# Substitutions in a minibinder for an Acinetobacter Arc-like protein

The target was an Arc-like DNA binding domain-containing protein from Acinetobacter.

Target sequence: MSNQADHTIVRLRVPPELKQKIEKSAEENNRSQSAEMVARLEQSFESAFFSDEEKAQYGKGFLSGTATALSMLYGNVLNKLEHQYTNNPTPELHLEVEKYKFLIEKLELIADNKDKSPILDEFKKAP

Starting minibinder sequence: MKEVIEKFKAGTITVEEMQQALKDMIESQRAILASENPSNADIYLLGKLFTFIEVARMILKQMQ

A model of the two together, with the target as the first chain:
């Protein structure tokens, strides 16, 4: 029985429904109920389910990241089109260049949460 | 992340640079997920990283 001096005993009263959940989870994880409770308490300090406000922050990040990624991809296309236009300034290439500039401008507004689209406003809301 | 975006737009990014950027983004994602009390800024970044990691994977597949 080595080294139990670093552990303490904490007593809890638990409702019967919670006790049953602890028993089931401990059995599923092949460990004692005490080990299960300690693991769950440690886990609760490490992470938790996202709140509705946290889900909304994640969604804003996801939308911003998606718009930024598309802007990055279209920026690469625009760079190639601008080189082509410099070498051969046709009206068709001018229109393509202006199309991509417009799309990138709109995507960057979305990435900064500055676009006023009602559909995007609903996406930014918590579920 | 801004330097990677600018290099990709300019067409000057290498496969090695994109691989390193992907590795860095995945490490950041794992660090936020392991955090005991992530801030709102961390959670925002977590969502942003989700989309960028997938785009970076697609770009690397295309470059190779």
């Amino acid at each position: 029985m080595s080294n139990q001096a670093d552990h303490t005993i904490v007593r809890l009263r638990v409702p019967p429904e919670l006790k049953q959940k602890i028993e089931k989870s401990a059995e599923e994880n092949n460990r004692s109920q005490s080990a299960e409770m300690v693991a769950r308490l440690e886990q609760s300090f490490e992470s938790a389910f996202f709140s509705d406000e946290e889900k909304a922050q994640y969604g804003k990040g996801f939308l911003s990241g998606t718009a930024t990624a598309l802007s990055m991809l279209y920026g690469n296309v625009l760079n190639k089109l601008e080189h082509q236009y410099t070498n051969n300034p046709t009206p068709e290439l001018h229109l393509e260049v202006e199309k991509y500039k417009f799309l990138i401008e709109k995507l960057e507004l979305i990435a900064d949460n500055k676009d006023k689209s009602p559909i995007l406003d609903e996406f930014k809301k918590a579920p | 992340m801004k330097e990677v975006i600018e290099k990709f737009k300019a067409g000057t990014i290498t496969v090695e640079e994109m691989q390193q950027a992907l590795k860095d983004m995945i490490e950041s994602q794992r660090a936020i997920l392991a955090s005991e009390n992530p801030s709102n800024a961390d959670i925002y970044l977590l969502g942003k990283l989700f989309t960028f990691i997938e785009v970076a994977r697609m770009i690397l597949k295309q470059m190779q």

All structures and binding effects described here were computed, and none was measured.

## Trial 1

Binder asparagine 40 was changed to aspartate and tyrosine 44 to arginine, both in helix 3. Asn40 had rested against target Gln57, while Tyr44 covered target Lys60, Gly61 and Ser64, hydrogen-bonding to the serine.

Computed binding fell sharply, and the parent sequence was kept. The variant could not be placed reliably on the target. Altering two neighboring contacts at once may have been more than this interface could absorb.

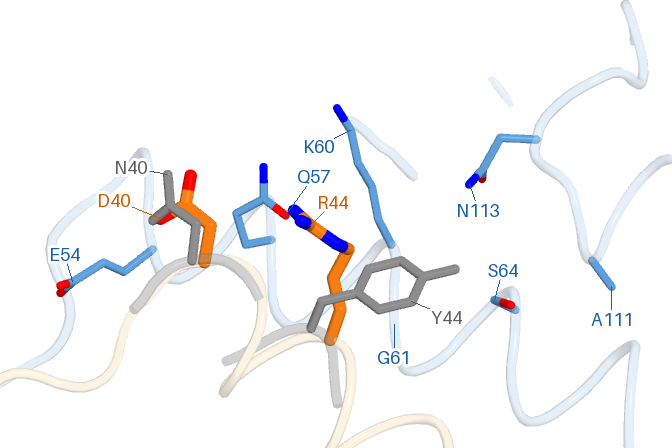
Asp40 and Arg44 (orange) laid onto the parent's pose, with the old side chains in gray and target residues including Gln57, Lys60 and Ser64 in blue. Throughout, dashed lines are the polar contacts of just the one model drawn; the text follows the consensus of the predictions, so the two can differ.

## Trial 2

Glutamate 36 and asparagine 40 of the binder were both changed to lysine. Glu36 sat in a loop without a lasting target contact, and Asn40 touched target Gln57.

The pair was predicted to be very harmful and was dropped. No dependable complex emerged, so contacts offered no explanation, although the marked shift toward positive charge may have played a part.

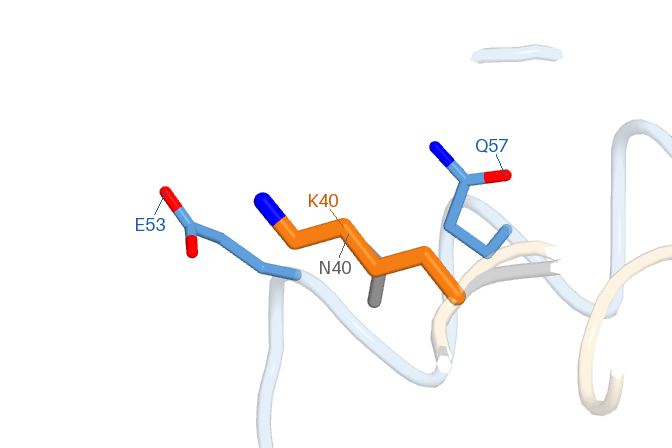
Asparagine 40 to lysine, laid onto the parent's pose near target Glu53 and Gln57.

## Trial 3

This trial changed binder lysine 9 to tyrosine and isoleucine 43 to glutamine. In helix 1, Lys9 had lain against target Met72 and Gly75 and formed a salt bridge with Glu108. In helix 3, Ile43 had contacted target Phe50, Glu54, Gln57 and Tyr58.

The variant was far inferior by the score, and its placement was uncertain. Removing a charge pair and a hydrophobic contact together plausibly loosened both helices' hold.

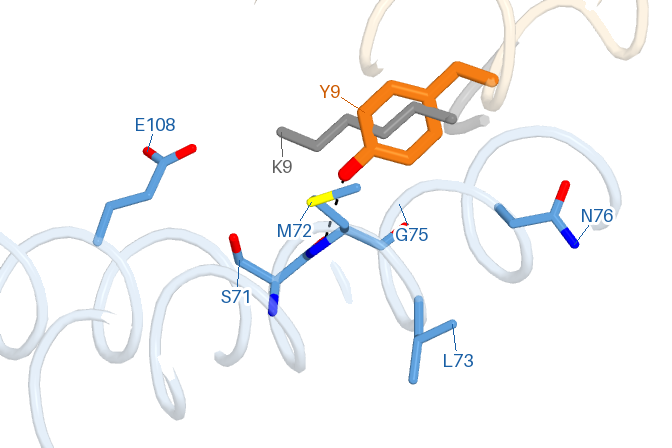
Lysine 9 to tyrosine, with target Met72, Gly75 and Glu108.

## Trial 4

In the binder's first helix, phenylalanine 8 was changed to tyrosine and alanine 10 to leucine. Phe8 had nestled among target Met72, Leu73 and Asn76, with a backbone hydrogen bond to Asn76. The backbone of Ala10 had bonded to target Asn79.

This design was predicted to bind better and became the parent sequence. Tyr8 kept the old ring's contacts, while Leu10 only grazed Asn79. The contacts did not explain the gain, and neither substitution could be credited alone.

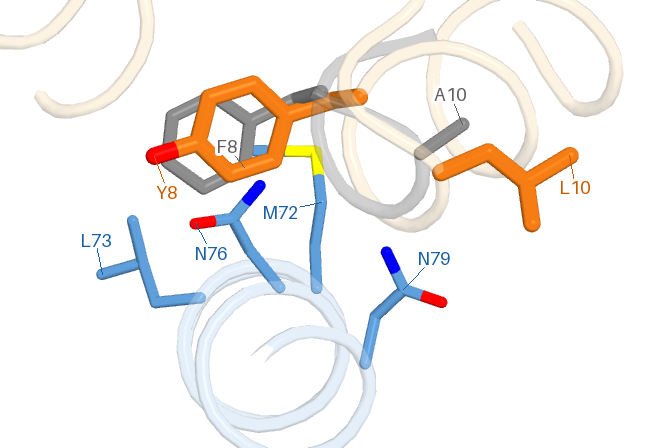
Phenylalanine 8 to tyrosine and alanine 10 to leucine, beside target Met72, Leu73, Asn76 and Asn79.

## Trial 5

Two aromatic residues in binder helix 3 were changed, tyrosine 44 to glutamine and phenylalanine 50 to lysine. Tyr44 had engaged target Lys60, Gly61 and Ser64, and the binder's Phe50 had leaned on target Phe62.

Computed binding went down steeply, leaving the parent in place. There was no trustworthy model to inspect, but a charged lysine would probably be a poor partner for the nonpolar ring of Phe62.

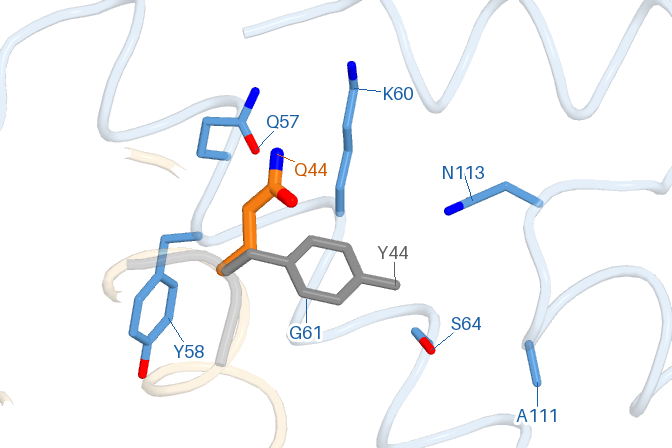
Tyrosine 44 to glutamine, superimposed on the parent's pose by target Lys60, Gly61 and Ser64.

## Trial 6

Binder phenylalanine 52, in helix 3, was changed to methionine. Its ring had touched target Thr68, Ala69 and Met72.

The substitution was predicted to be helpful and was carried forward. Met52 lay against target Gly65, Thr68 and Ala69. A flexible, unbranched hydrophobic chain probably followed this stretch of small residues more closely than a rigid ring could.

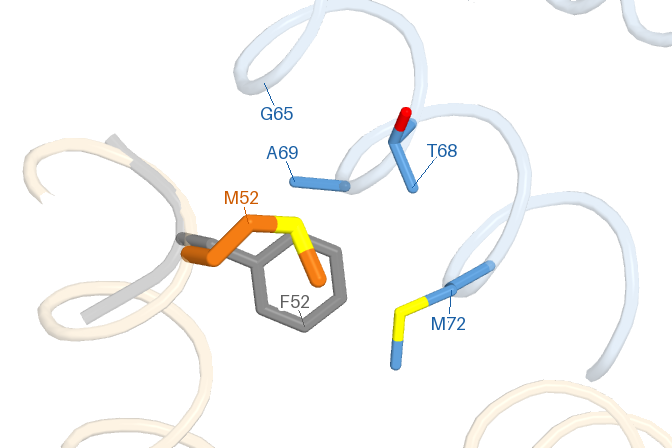
Phenylalanine 52 to methionine, facing target Gly65, Thr68, Ala69 and Met72.

## Trial 7

Next came glycine 47 to valine and methionine 58 to phenylalanine, both in binder helix 3. Gly47 had lightly brushed target Tyr58, Gly61 and Phe62, and Met58 had contacted target Leu73.

The variant was predicted to bind much worse and was set aside, with no credible bound arrangement. Both substitutions added bulk, and valine may have needed room that did not exist where the helices passed closely.

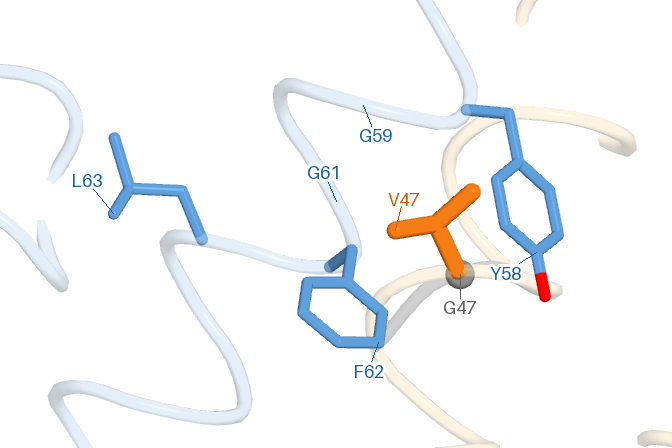
Glycine 47 to valine, laid onto the parent's pose opposite target Tyr58, Gly61 and Phe62.

## Trial 8

Binder lysine 48 was changed to arginine. From helix 3, the lysine had stretched across target Gly61 and Gly65, sharing a backbone-to-backbone hydrogen bond with Gly61.

The substitution was predicted to be harmless, but offered no advantage and was not kept. Arg48 preserved those contacts and added hydrogen bonds to target Ser64 and Thr68. Meanwhile, binder Thr51 lost its packing against target Gly65, as did binder Met52 against target Ala69, so gains and losses may have cancelled.

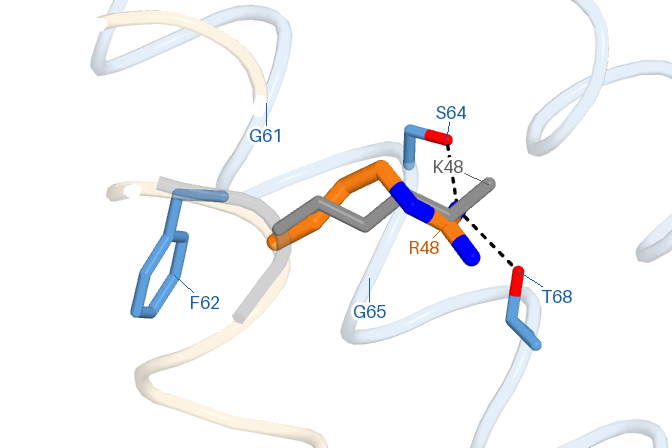
Lysine 48 to arginine, alongside target Gly61, Ser64, Gly65 and Thr68.

## Trial 9

This trial combined binder asparagine 40 to aspartate with threonine 51 to glycine. Asn40 had touched target Gln57. Thr51, midway along helix 3, had sat against target Phe62, Gly65 and Thr66, hydrogen-bonding to the backbone of the last two.

Computed binding stayed about level, and the parent was retained. Asp40 made a backbone hydrogen bond to Gln57, Gly51 kept only faint contact, and binder Met52 slipped off target Thr68 and Ala69. The threonine's hydrogen bonds were apparently dispensable, unless Asp40 compensated.

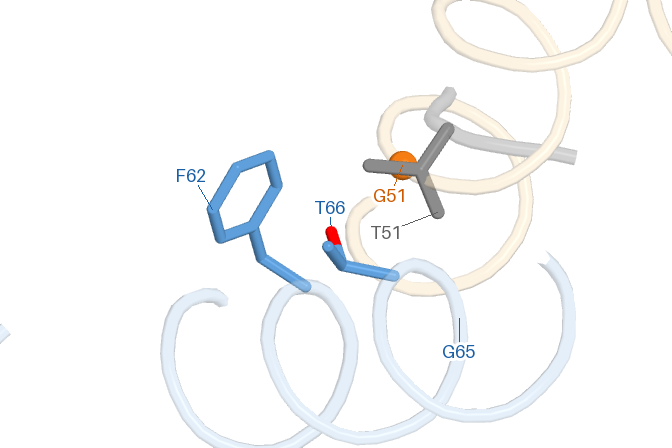
Threonine 51 to glycine, next to target Phe62, Gly65 and Thr66.

## Trial 10

Binder tyrosine 8 was changed to glutamine. Its ring had spanned target Met72, Leu73 and Asn76.

The result was inferior by the score and was not adopted. Gln8 still reached Met72 and kept the backbone hydrogen bond to Asn76, but no longer packed against Leu73 or Asn76. Since both phenylalanine and tyrosine had covered that patch, a broad aromatic face was probably what it favored.

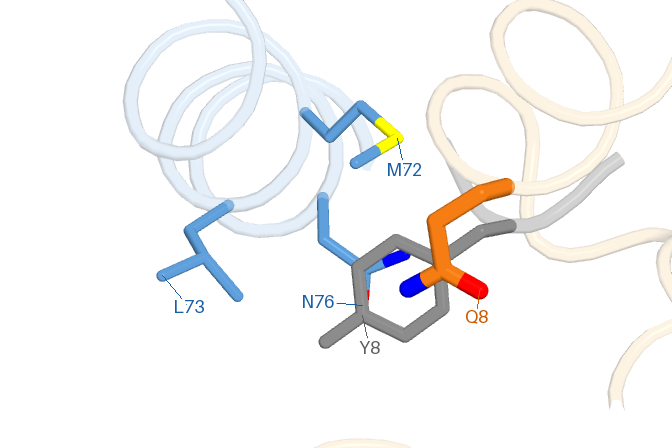
Tyrosine 8 to glutamine, with target Met72, Leu73 and Asn76.

## Trial 11

Binder lysine 9 was changed to tyrosine, this time with leucine 46 to lysine. Lys9 had touched target Met72 and Gly75 and paired with Glu108, while Leu46, in helix 3, had rested on target Tyr58.

Computed binding went down, so the parent stayed. Tyr9 contacted only Gly75. Lys46 held on to Tyr58 and gained a salt bridge with target Glu46. That made the losses at position 9 the likelier cause, though the two substitutions were not separated.

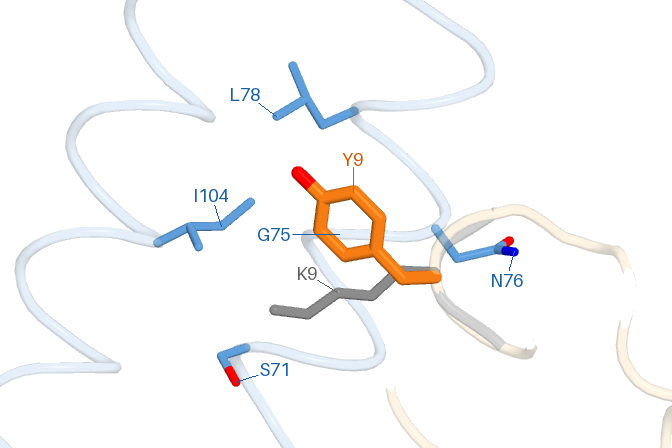
Lysine 9 to tyrosine near target Ser71, Gly75 and Ile104, with the parent laid onto the new pose.

## Trial 12

Binder tyrosine 44 was changed to arginine on its own. In this parent, Tyr44 had contacted target Gln57, Lys60, Gly61 and Ser64, with hydrogen bonds to Ser64 and Asn113.

The variant was predicted to bind about as well, and the parent was unchanged. Arg44 lay along Gln57 and Lys60 and hydrogen-bonded to Gln57, perhaps making up for the ring. The steep fall in trial 1 therefore probably reflected the pairing with Asp40 or a less tolerant parent.

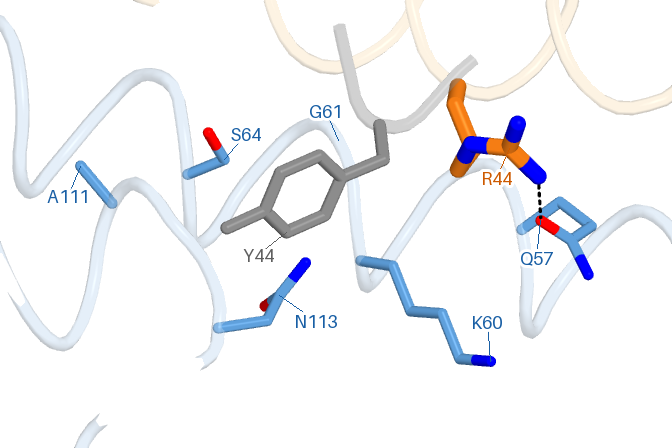
Tyrosine 44 to arginine, among target Gln57, Lys60, Ser64 and Asn113.

## Trial 13

In binder helix 1, isoleucine 5 was changed to valine and lysine 9 to leucine. Both had touched target Met72, and Lys9 had also reached target Gly75 and Glu108.

The pair was predicted to be strongly harmful and was discarded. Both new residues kept the old packing, but the salt bridge vanished, and binder Tyr8 lost its contact with target Leu73 and its backbone bond to Asn76. Lysine's charge may have helped position the whole helix.

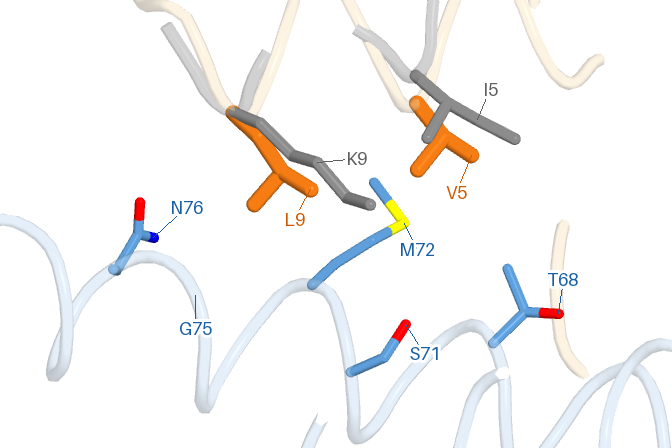
Isoleucine 5 to valine and lysine 9 to leucine by target Met72 and Gly75, with the parent laid onto the new pose.

## Trial 14

Binder asparagine 40 was changed to serine and isoleucine 43 to histidine. Asn40 had met target Gln57, and Ile43 had lain against target Glu54, Gln57 and Tyr58.

The variant was roughly equal by the score and was not carried forward. Ser40 skimmed target Glu53 and Gln57, while His43 settled against target Phe50 and Glu54. This partly polar end of the interface seemed able to accept more than one arrangement.

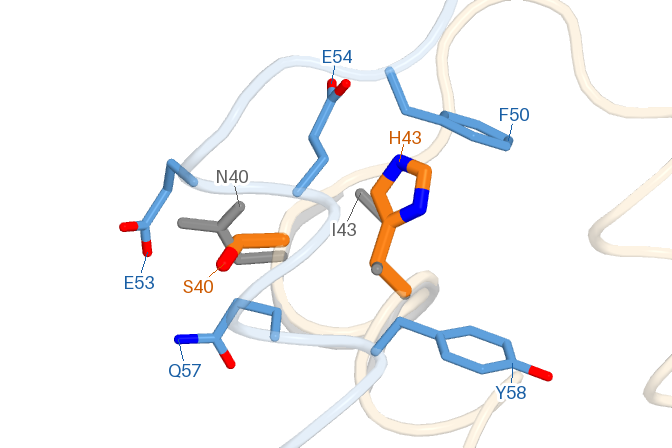
Asparagine 40 to serine and isoleucine 43 to histidine, near target Phe50, Glu53, Glu54 and Gln57.

## Trial 15

Binder glycine 47 was changed to phenylalanine. The glycine had made only glancing contact with target Tyr58, Gly61 and Phe62.

Computed binding dropped a long way, and the glycine was kept. The new ring did meet Tyr58 and Gly61, but binder Ile43 and Leu46 both lost their packing against Tyr58. The ring probably displaced its neighbors, suggesting that glycine's value lay in letting the helices approach.

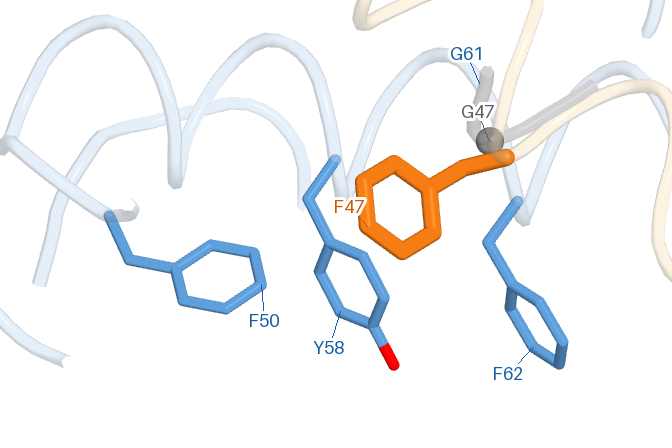
Glycine 47 to phenylalanine, with target Phe50, Tyr58, Gly61 and Phe62.

## Trial 16

Binder isoleucine 5 was changed to valine, together with threonine 51 to proline. Ile5 had touched target Met72. Thr51 had contacted target Phe62, Gly65 and Thr66 and hydrogen-bonded to the target backbone.

The design was superior by the score and became the parent sequence. Val5 stayed on Met72, and Pro51 kept the threonine's packing without its hydrogen bonds. Binder Lys9 gained a hydrogen bond to target Ser71, and binder Val55 reached target Leu73. Proline usually disrupts helices, but here its compact ring or a slight bend may have improved the fit. Neither substitution was tested alone.

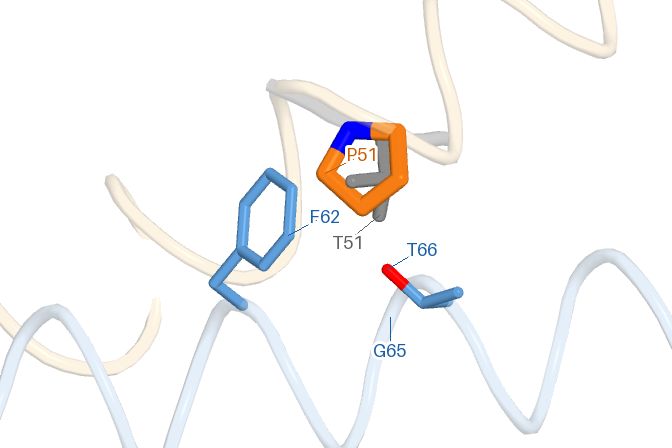
Threonine 51 to proline, against target Phe62, Gly65 and Thr66.

## Trial 17

In binder helix 3, leucine 46 was changed to methionine and valine 55 to glutamate. Leu46 had leaned on target Phe50 and Tyr58, and Val55 on target Ala69 and Leu73.

The variant was predicted to bind far worse and was dropped. Its position on the target was unresolved. Glutamate was the more likely cause, because burying a charge against nonpolar side chains is costly, whereas methionine resembles leucine.

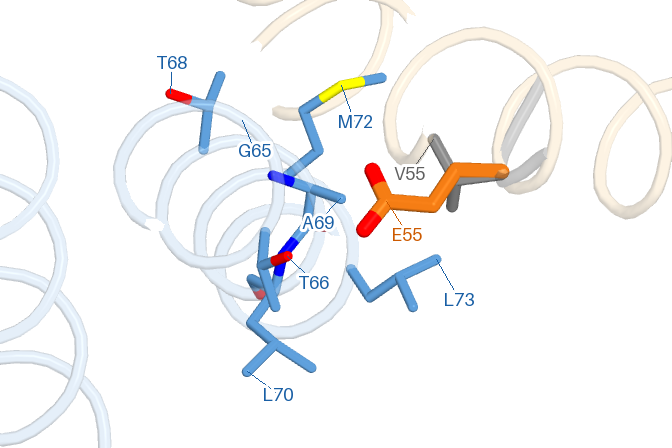
Valine 55 to glutamate, superimposed on the parent's pose near target Ala69 and Leu73.

## Trial 18

Binder isoleucine 43 was changed to valine and isoleucine 59 to threonine, toward opposite ends of helix 3. Ile43 had contacted target Phe50, Glu54, Gln57 and Tyr58, and Ile59 had touched target Leu73.

The pair was predicted to be harmful, and the parent was kept. Val43 fell short of target Phe50, Thr59 made no lasting contact, and binder Val55 and Met58 also let go of Leu73. The shorter side chains probably gave up hydrophobic packing at both ends.

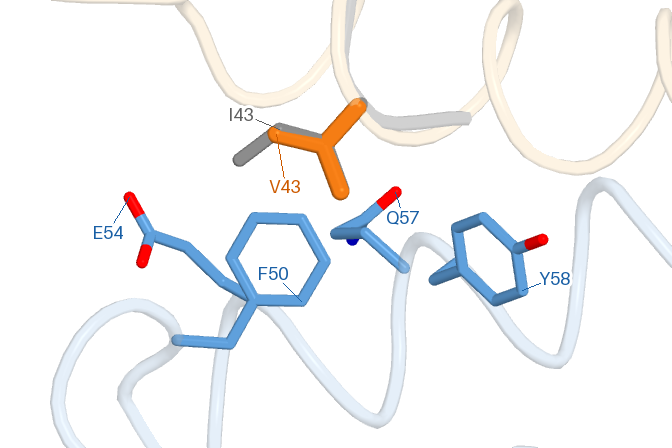
Isoleucine 43 to valine beside target Phe50, Glu54, Gln57 and Tyr58, with the parent laid onto the new pose.

## What the predictions favored

The best design in the series came from trial 16 and was predicted to bind far better than the start. It carried five substitutions, leaving Val5, Tyr8, Leu10, Pro51 and Met52.

Final minibinder sequence: MKEVVEKYKLGTITVEEMQQALKDMIESQRAILASENPSNADIYLLGKLFPMIEVARMILKQMQ

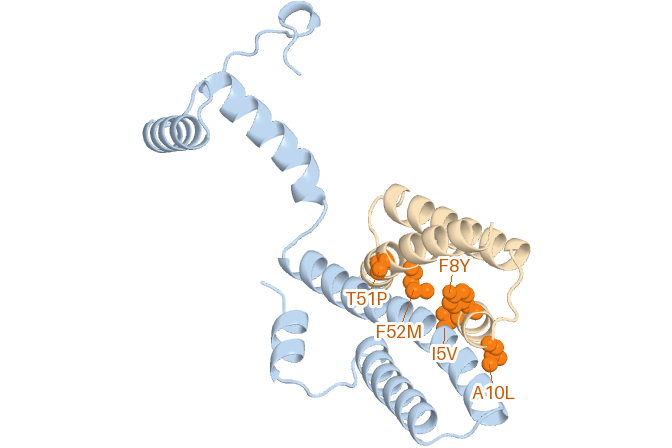
The final complex, with the target in pale blue, the binder in pale orange and side chains that differ from the start as orange spheres.

Binder helices 1 and 3 carried the modelled interface. In helix 1, the predictions favored an aromatic residue at position 8 over target Met72, Leu73 and Asn76, with a branched hydrophobic residue at 5 also touching Met72. They favored lysine at 9, within reach of target Glu108. Every variant lacking that lysine was predicted to bind worse, although each carried a second substitution.

In helix 3, they favored a close fit against the target's small residues: glycine at binder position 47, a compact residue at 51 (proline, alongside Val5) and flexible methionine rather than phenylalanine at 52. Around these, the best design kept hydrophobic side chains at 43 and 46 against target Phe50 and Tyr58, at 50 against target Phe62, and at 55, 58 and 59 around target Leu73. Binder positions 44 and 48 each accepted arginine, and Ser40 with His43 was tolerated, all without computed gain.

The predictions argued against added bulk at binder position 47 and against losing the ring at 8. Less directly, through paired substitutions, they disfavored charges at 50 or 55, lysines at both 36 and 40, and shortening 43 and 59 together.